Side-chain changes in a minibinder against a clostridial DUF1659 protein

The surface that the binder covered on its target, a DUF1659 domain-containing protein from Clostridia, was made up of a helix, the neighbouring strands and the loops adjoining them. Hydrophobic side chains lined its middle, with polar and charged groups around the rim. The binder, a helical protein of 81 residues, faced it with its third and fourth helices.

Target sequence: MAVTKSIQTTSLSIEVQKSVDKSGDPIYAKKTFSNVKTDAAPENIYDVAEAIKGVLDSKTRDCFINESSSLVTA

Starting binder sequence: EDELEEFLEIVNEYVKKYMDEEDVEKFKSYAKQLSKRPKLFRRLYRALKKGLKKWAKKGNKEGIKAFLTIFLQLMKSLANQ

Computed backbone of the complex, before any changes:
Amino acid sequence: MAVTKSIQTTSLSIEVQKSVDKSGDPIYAKKTFSNVKTDAAPENIYDVAEAIKGVLDSKTRDCFINESSSLVTA
Amino acid sequence: EDELEEFLEIVNEYVKKYMDEEDVEKFKSYAKQLSKRPKLFRRLYRALKKGLKKWAKKGNKEGIKAFLTIFLQLMKSLANQ
């Protein structure tokens, strides 16, 4: 019996500055874009994130791919 | 204004190849709303063109679909500000 990992969902998150704290340091929150195709190559997702950053008025920091997978048997 | 017209041409020529009619209509609706904010809309227009050119050159259908799906979500978010 073989057990495999099957990606069920993928999303993209970008850290976007929402405010500053009392010391004047930026506070970031994640803006998440759901329903990314599970077979999308990371390079394509990265390029999309960079294009989105170019549209946003706020400063951005890191971007993330979020994946959730199931364990399935053959 | 001229950028809105060009945006809509891109939607009719390219976007509808990869997305269903409901999503295409959402693209058009959000574009019309966002065109009232010209600096933001110009950035959106440039981002759409750049992304489509990049992935069309690669022949990457799945990359194009992923890009457009996320781009629509971005437009929705911006239109609701």

Binding was never measured, and all structures and outcomes here came from computational prediction. Each variant was built on the running best, initially the starting design, and compared with it. Residues belong to the binder unless marked as the target's.

The first variant was Arg43Glu + Leu44Glu. Both original residues, in the third helix, lay against target Val55, and Arg43 also formed a salt bridge with target Asp57. Compared with the starting design, the pair was predicted to reduce affinity, and no reliable binding arrangement emerged. Glutamate at position 43 would face a like charge, and at 44 it would put a charge against a hydrophobic side chain. Either could have been responsible.

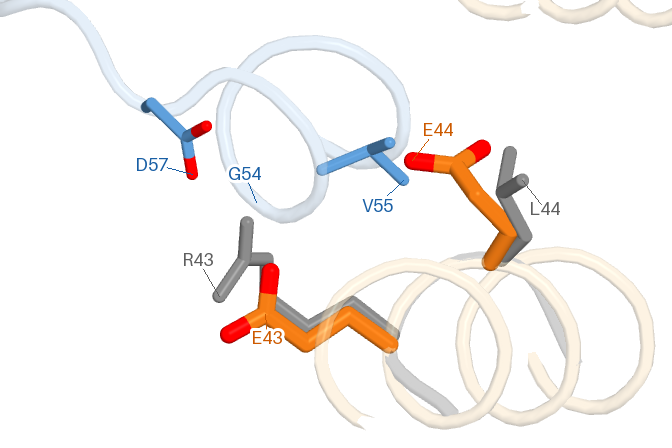
Arg43Glu + Leu44Glu laid onto the earlier design's pose near target Gly54, Val55 and Asp57, with old side chains gray, new ones orange and target residues blue. In every panel, a dashed line is a polar contact in that particular model; the text goes by what most predictions agree on, which may be fewer bonds.

Leu44Tyr + Leu78Val altered the leucine resting on target Val55 and a fourth-helix leucine that only grazed it. With these changes in place, the modelled target was engaged about as well as before, and they were not kept. Tyr44 still covered target Val55, suggesting that a ring could substitute for leucine, while Val78 made no lasting contact. Thr69 reached target Asn35, but Leu74 left target Val55 and Ser77 lost its hydrogen bond to target Lys31.

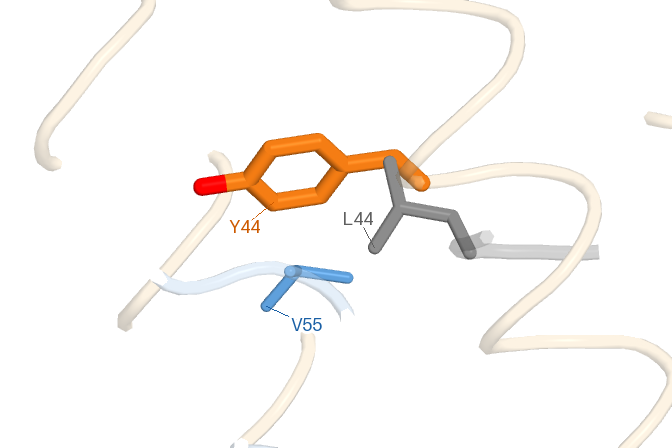
Leu44Tyr beside target Val55.

In Phe67Gly + Leu78Val, the same change at position 78 accompanied removal of a fourth-helix ring that sat on target Val48. This variant was predicted to be looser than the running best and could not be placed on the target with confidence. Since Leu78Val had been tolerated alongside Tyr44, suspicion fell on Gly67, which would leave a hydrophobic gap and could destabilize the helix.

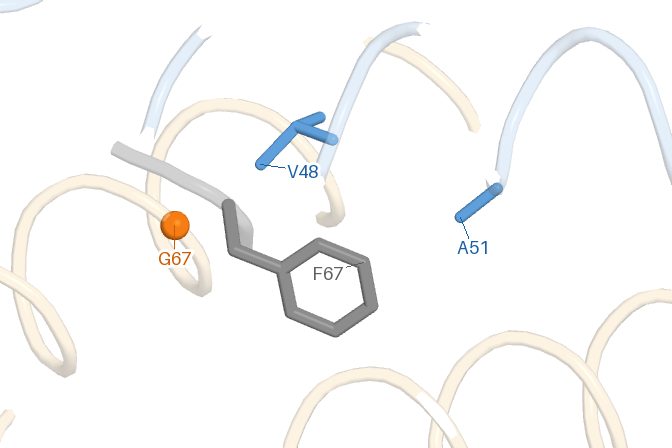
Phe67Gly near target Val48 and Ala51.

Gln73His replaced a fourth-helix glutamine that lay over target Phe33 and Ser34 and hydrogen-bonded to the backbone of that serine. With histidine here, engagement was expected to be impaired, and the position of the binder became uncertain. A rigid imidazole probably could not reproduce the reach and hydrogen-bonding geometry of the flexible amide.

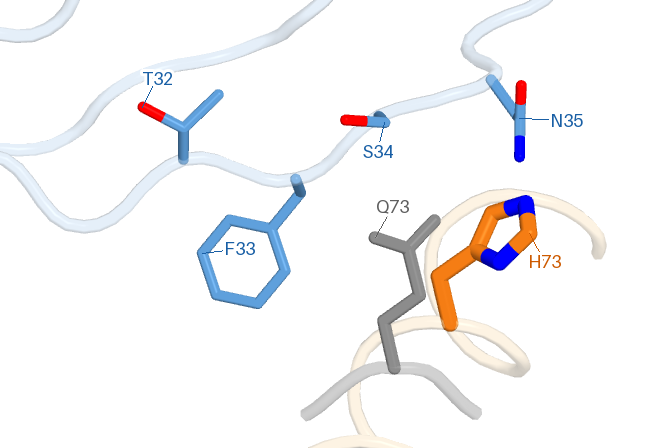
Gln73His beside target Thr32, Phe33, Ser34 and Asn35.

Trp55Asn + Gln73Thr changed that glutamine together with a third-helix tryptophan, which hydrogen-bonded to target Asn44 and covered target Asn44, Asp47 and Val48. Relative to the running best, the pair made a poorer predicted binder, with no dependable complex. Asparagine lacks the broad face of an indole, and threonine was probably too short to reach the target backbone, but their effects could not be separated.

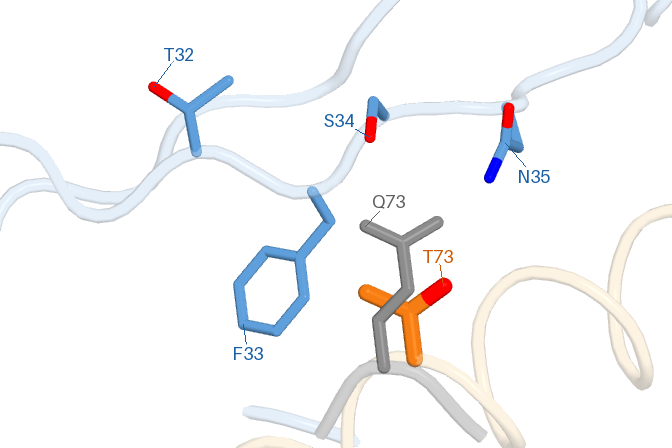
Gln73Thr beside target Thr32, Phe33, Ser34 and Asn35.

Lys26Arg concerned a second-helix residue with no persistent target contact. Next to the running best, this variant was computed to bind about equally well and was set aside. Arginine also stayed clear of the target, and a neutral result was reasonable for a swap that conserved charge away from the interface.

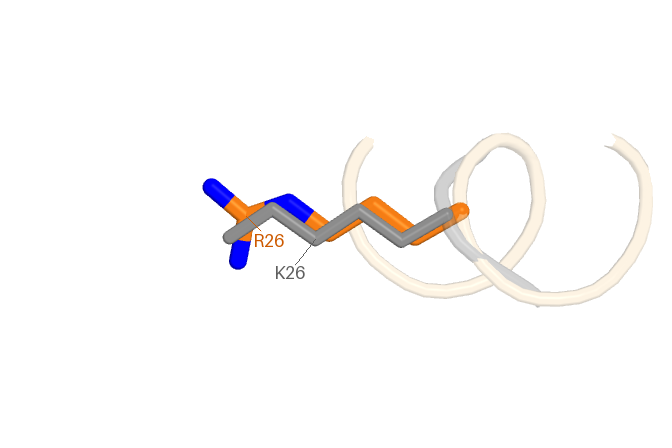
Lys26Arg, with no target residue near enough to be drawn.

Arg43Ser changed, on its own, the arginine that touched target Val55 and paired with target Asp57. It was predicted to reduce affinity, and no well-defined complex was obtained. Serine introduces no opposing charge, so losing the long, positive side chain was apparently harmful in itself.

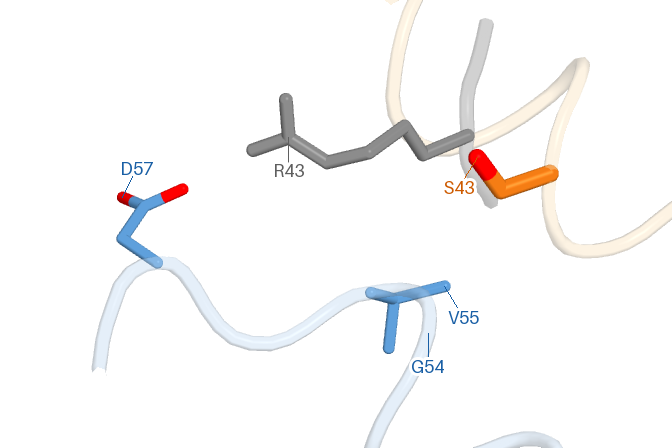
Arg43Ser near target Gly54, Val55 and Asp57.

Ala47Val + Gly63Ala enlarged two small residues. Ala47, in the third helix, only brushed target Ala51 and Val55, and Gly63, in the fourth, scarcely reached target Asn44. With the pair in place, the target was predicted to be engaged better, and this became the running best. Val47 settled against target Gly54 and Val55, Ala63 met target Asn44, and Arg43 extended its contact to target Gly54. Lys54 lost its packing and salt bridge with target Asp47, and Trp55 no longer rested on target Asn44. Filling small gaps plausibly outweighed these losses, and alanine also suits a helix better than glycine, though neither change was tested alone.

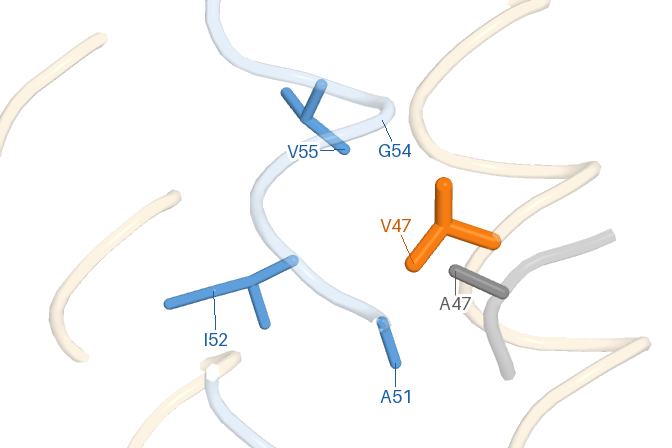
Ala47Val near target Ala51, Ile52, Gly54 and Val55.

Met19Lys lay in the loop between the first two helices, where methionine had no regular contact with the target. The variant was predicted to be much tighter than the running best and replaced it. Lys19 remained off the interface, but Val47 gained target Ala51, Lys54 recovered its salt bridge with target Asp47, and Trp55 hydrogen-bonded to the same aspartate. The effect was presumably indirect, and the contacts did not explain how it arose.

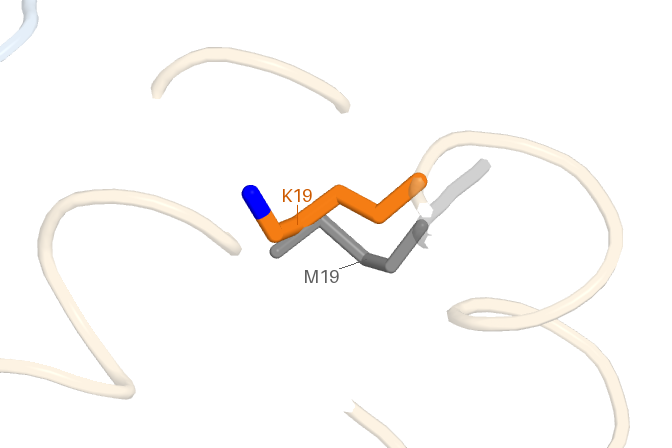
Met19Lys, with no target residue within the close-up.

Leu8Glu + Val15Ala changed two first-helix residues, neither in sustained contact with the target. On taking these changes, the binder was expected to preserve its engagement, and the running best stood. The new residues also lay outside the interface, which probably accounted for the tolerance.

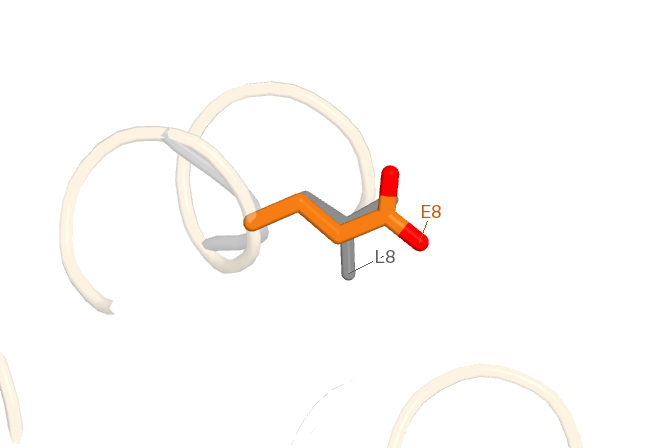
Leu8Glu, too far from the target for any of its residues to appear.

Ser77Glu replaced the fourth-helix serine that hydrogen-bonded to target Lys31. Relative to the running best, it gave a roughly equivalent predicted binder and was not adopted. Glu77 lay against the lysine and formed a salt bridge with it. Ion pairs at an exposed edge compete with water, so this one may have been worth little more than the hydrogen bond it replaced.

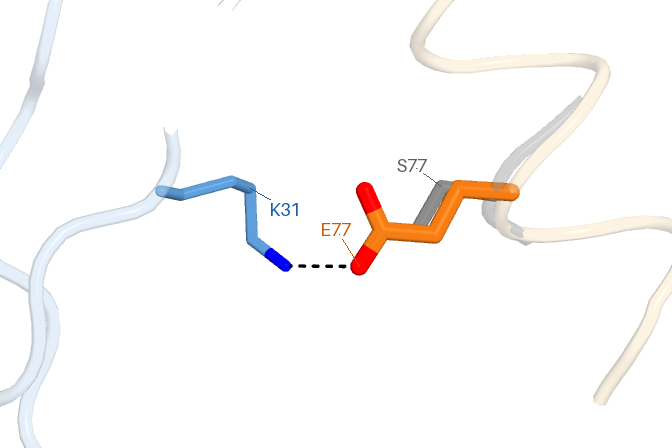
Ser77Glu beside target Lys31.

Phe71Trp enlarged a fourth-helix ring that made only glancing contact with target Ile52 and Val55. Next to the running best, the variant was computed to bind worse. Trp71 did press against both target residues, but Phe67 lost the contact it had by then with target Ile52. The bulkier ring may have crowded its neighbour, disturbing packing that already fitted.

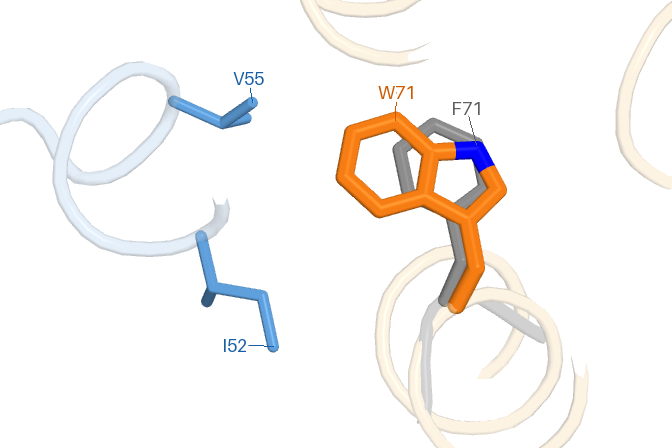
Phe71Trp beside target Ile52 and Val55.

Arg43Leu + Asn60Phe put hydrophobic residues at two polar sites. Arg43, besides touching target Val55 and pairing with target Asp57, now hydrogen-bonded to the backbone of that valine. Asn60, in the loop before the fourth helix, hydrogen-bonded to target Asn44. The pair was predicted to reduce affinity greatly, leaving no credible placement of the binder. Neither new side chain could supply those polar bonds. The result agreed with the other replacements of Arg43, although the share due to Phe60 was unknown.

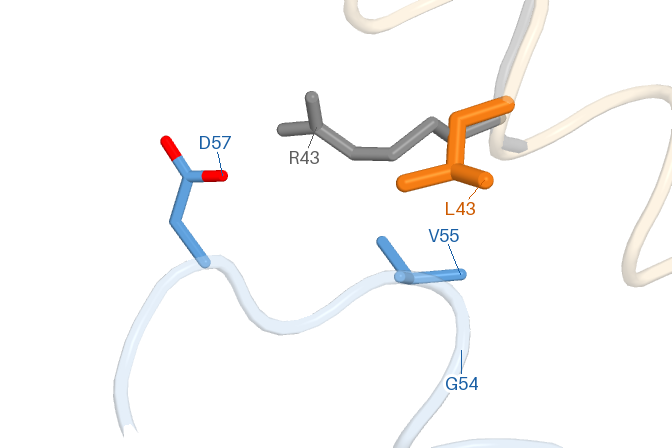
Arg43Leu laid onto the earlier design's pose near target Gly54, Val55 and Asp57.

Gly51Asn + Ala66Ile changed a third-helix glycine with no stable target contact and a fourth-helix alanine that just reached target Ile45 and Val48. With both in place, the modelled target was engaged better, and the variant became the running best. Asn51 met target Ala51, while Ile66 fitted against target Ala40, Asn44 and Val48. Phe67 gained target Ala51 as Val47 lost it, and Ile70 shifted from target Val36 and Val48 toward target Leu12. The larger residues probably filled unused space, but the gain could be assigned only to the pair.

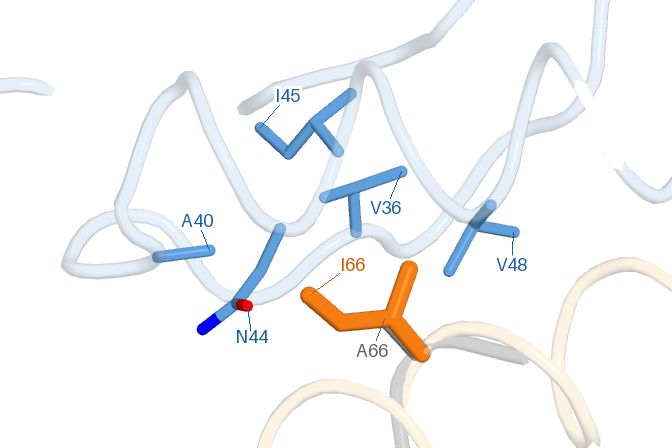
Ala66Ile among target Val36, Ala40, Asn44, Ile45 and Val48.

Ile70Leu altered the fourth-helix residue that now lay on target Leu12, Phe33 and Ile52. Its predicted binding was essentially indistinguishable from that of the running best, which was retained. Leu70 kept those partners and added target Val36, and Val47 regained target Ala51. However, Ile66 lost target Asn44, and both Phe67 and Leu74 lost target Ile52. The isomer seemed to redistribute the packing without improving it.

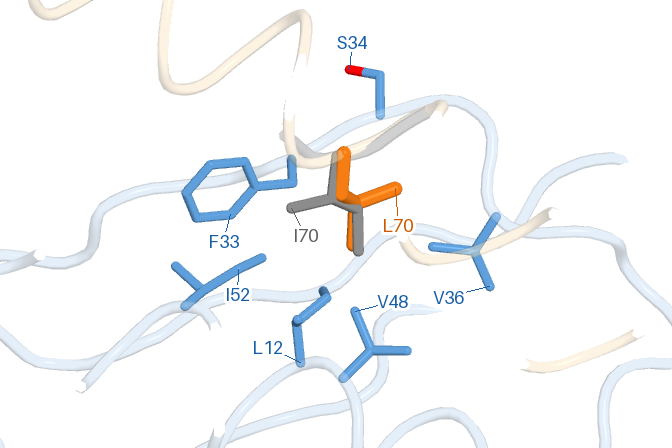
Ile70Leu among target Leu12, Phe33, Val36 and Ile52.

Ala31Gly + Ile70Leu combined that replacement in the hydrophobic patch with a change to a second-helix alanine that lay off the interface. Engagement was again expected to be preserved, and neither change was carried forward. The contacts shifted just as with Ile70Leu alone, and Gly31 stayed away from the target, so the glycine appeared to make little difference.

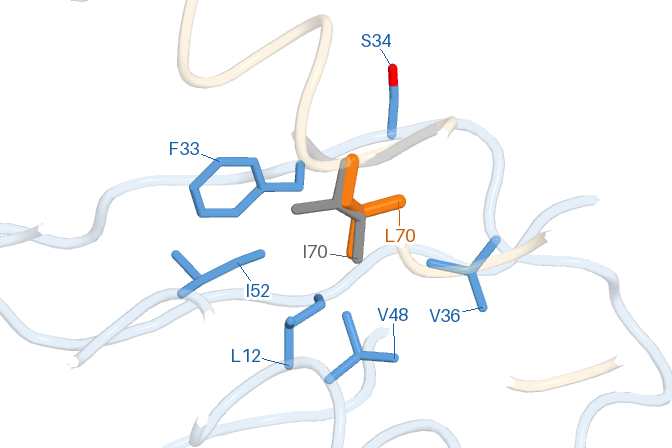
Ile70Leu, from the variant also carrying Ala31Gly, among target Leu12, Phe33, Val36 and Ile52.

Lys53Arg + Lys61His replaced lysines in the third and fourth helices, neither of which held a contact with the target. Relative to the running best, the predicted binding was about equivalent, and the changes were left out. Arg53 and His61 found no lasting partners on the target either, which probably explained the result.

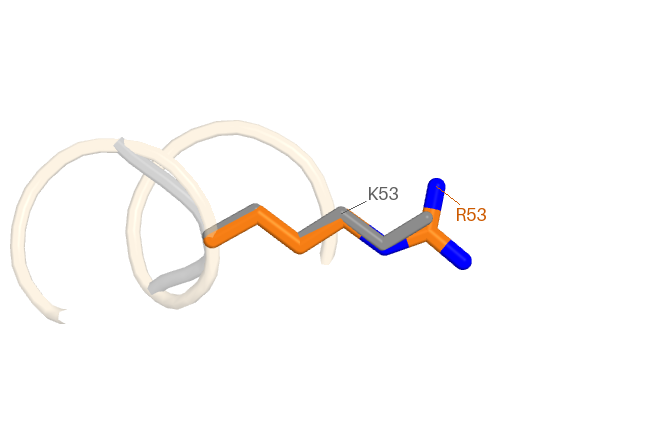
Lys53Arg, with no target residue close enough to be shown.

The best design overall therefore carried Met19Lys + Ala47Val + Gly51Asn + Gly63Ala + Ala66Ile. It was predicted to bind far better than the starting design, and its interface was modelled with confidence.

Final binder sequence: EDELEEFLEIVNEYVKKYKDEEDVEKFKSYAKQLSKRPKLFRRLYRVLKKNLKKWAKKGNKEAIKIFLTIFLQLMKSLANQ

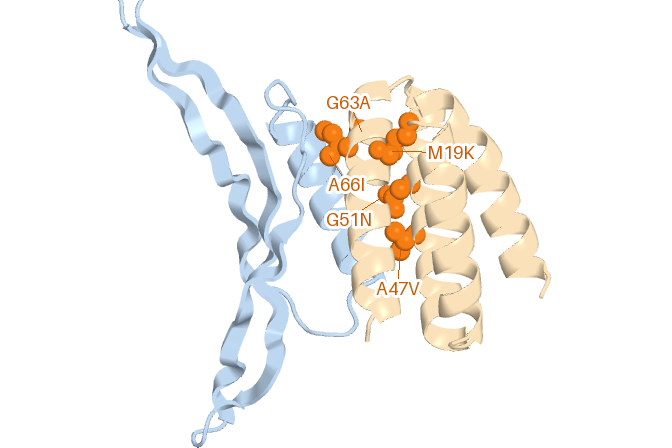
The whole final complex, with the target pale blue, the binder pale orange and the side chains that differ from the start shown as orange spheres.

For this target, the predictions favored closely fitted hydrophobic side chains over the target's Leu12, Phe33, Val48, Ala51, Ile52 and Val55. The binder supplied these through Leu44, Val47, Ile66, Phe67, Ile70 and Leu74, with tyrosine tolerated at 44 and leucine at 70. Modest enlargement was favored in pairs, as Val47 with Ala63 and Asn51 with Ile66. Away from the interface most changes were neutral, but lysine at 19 was strongly preferred to methionine.

At the rim, the predictions favored a long, positive Arg43 for target Val55 and Asp57, and the amide of Gln73 for the backbone of target Ser34. Every variant that changed either residue fared worse. The best design also kept Lys54 and the indole of Trp55 against target Asp47, and Asn60 bonded to target Asn44, although none of these was tested alone. Serine or glutamate served opposite target Lys31. The predictions argued against trading the rim residues for side chains unable to make their polar bonds, stripping the ring from position 67, or enlarging the one at 71 to tryptophan.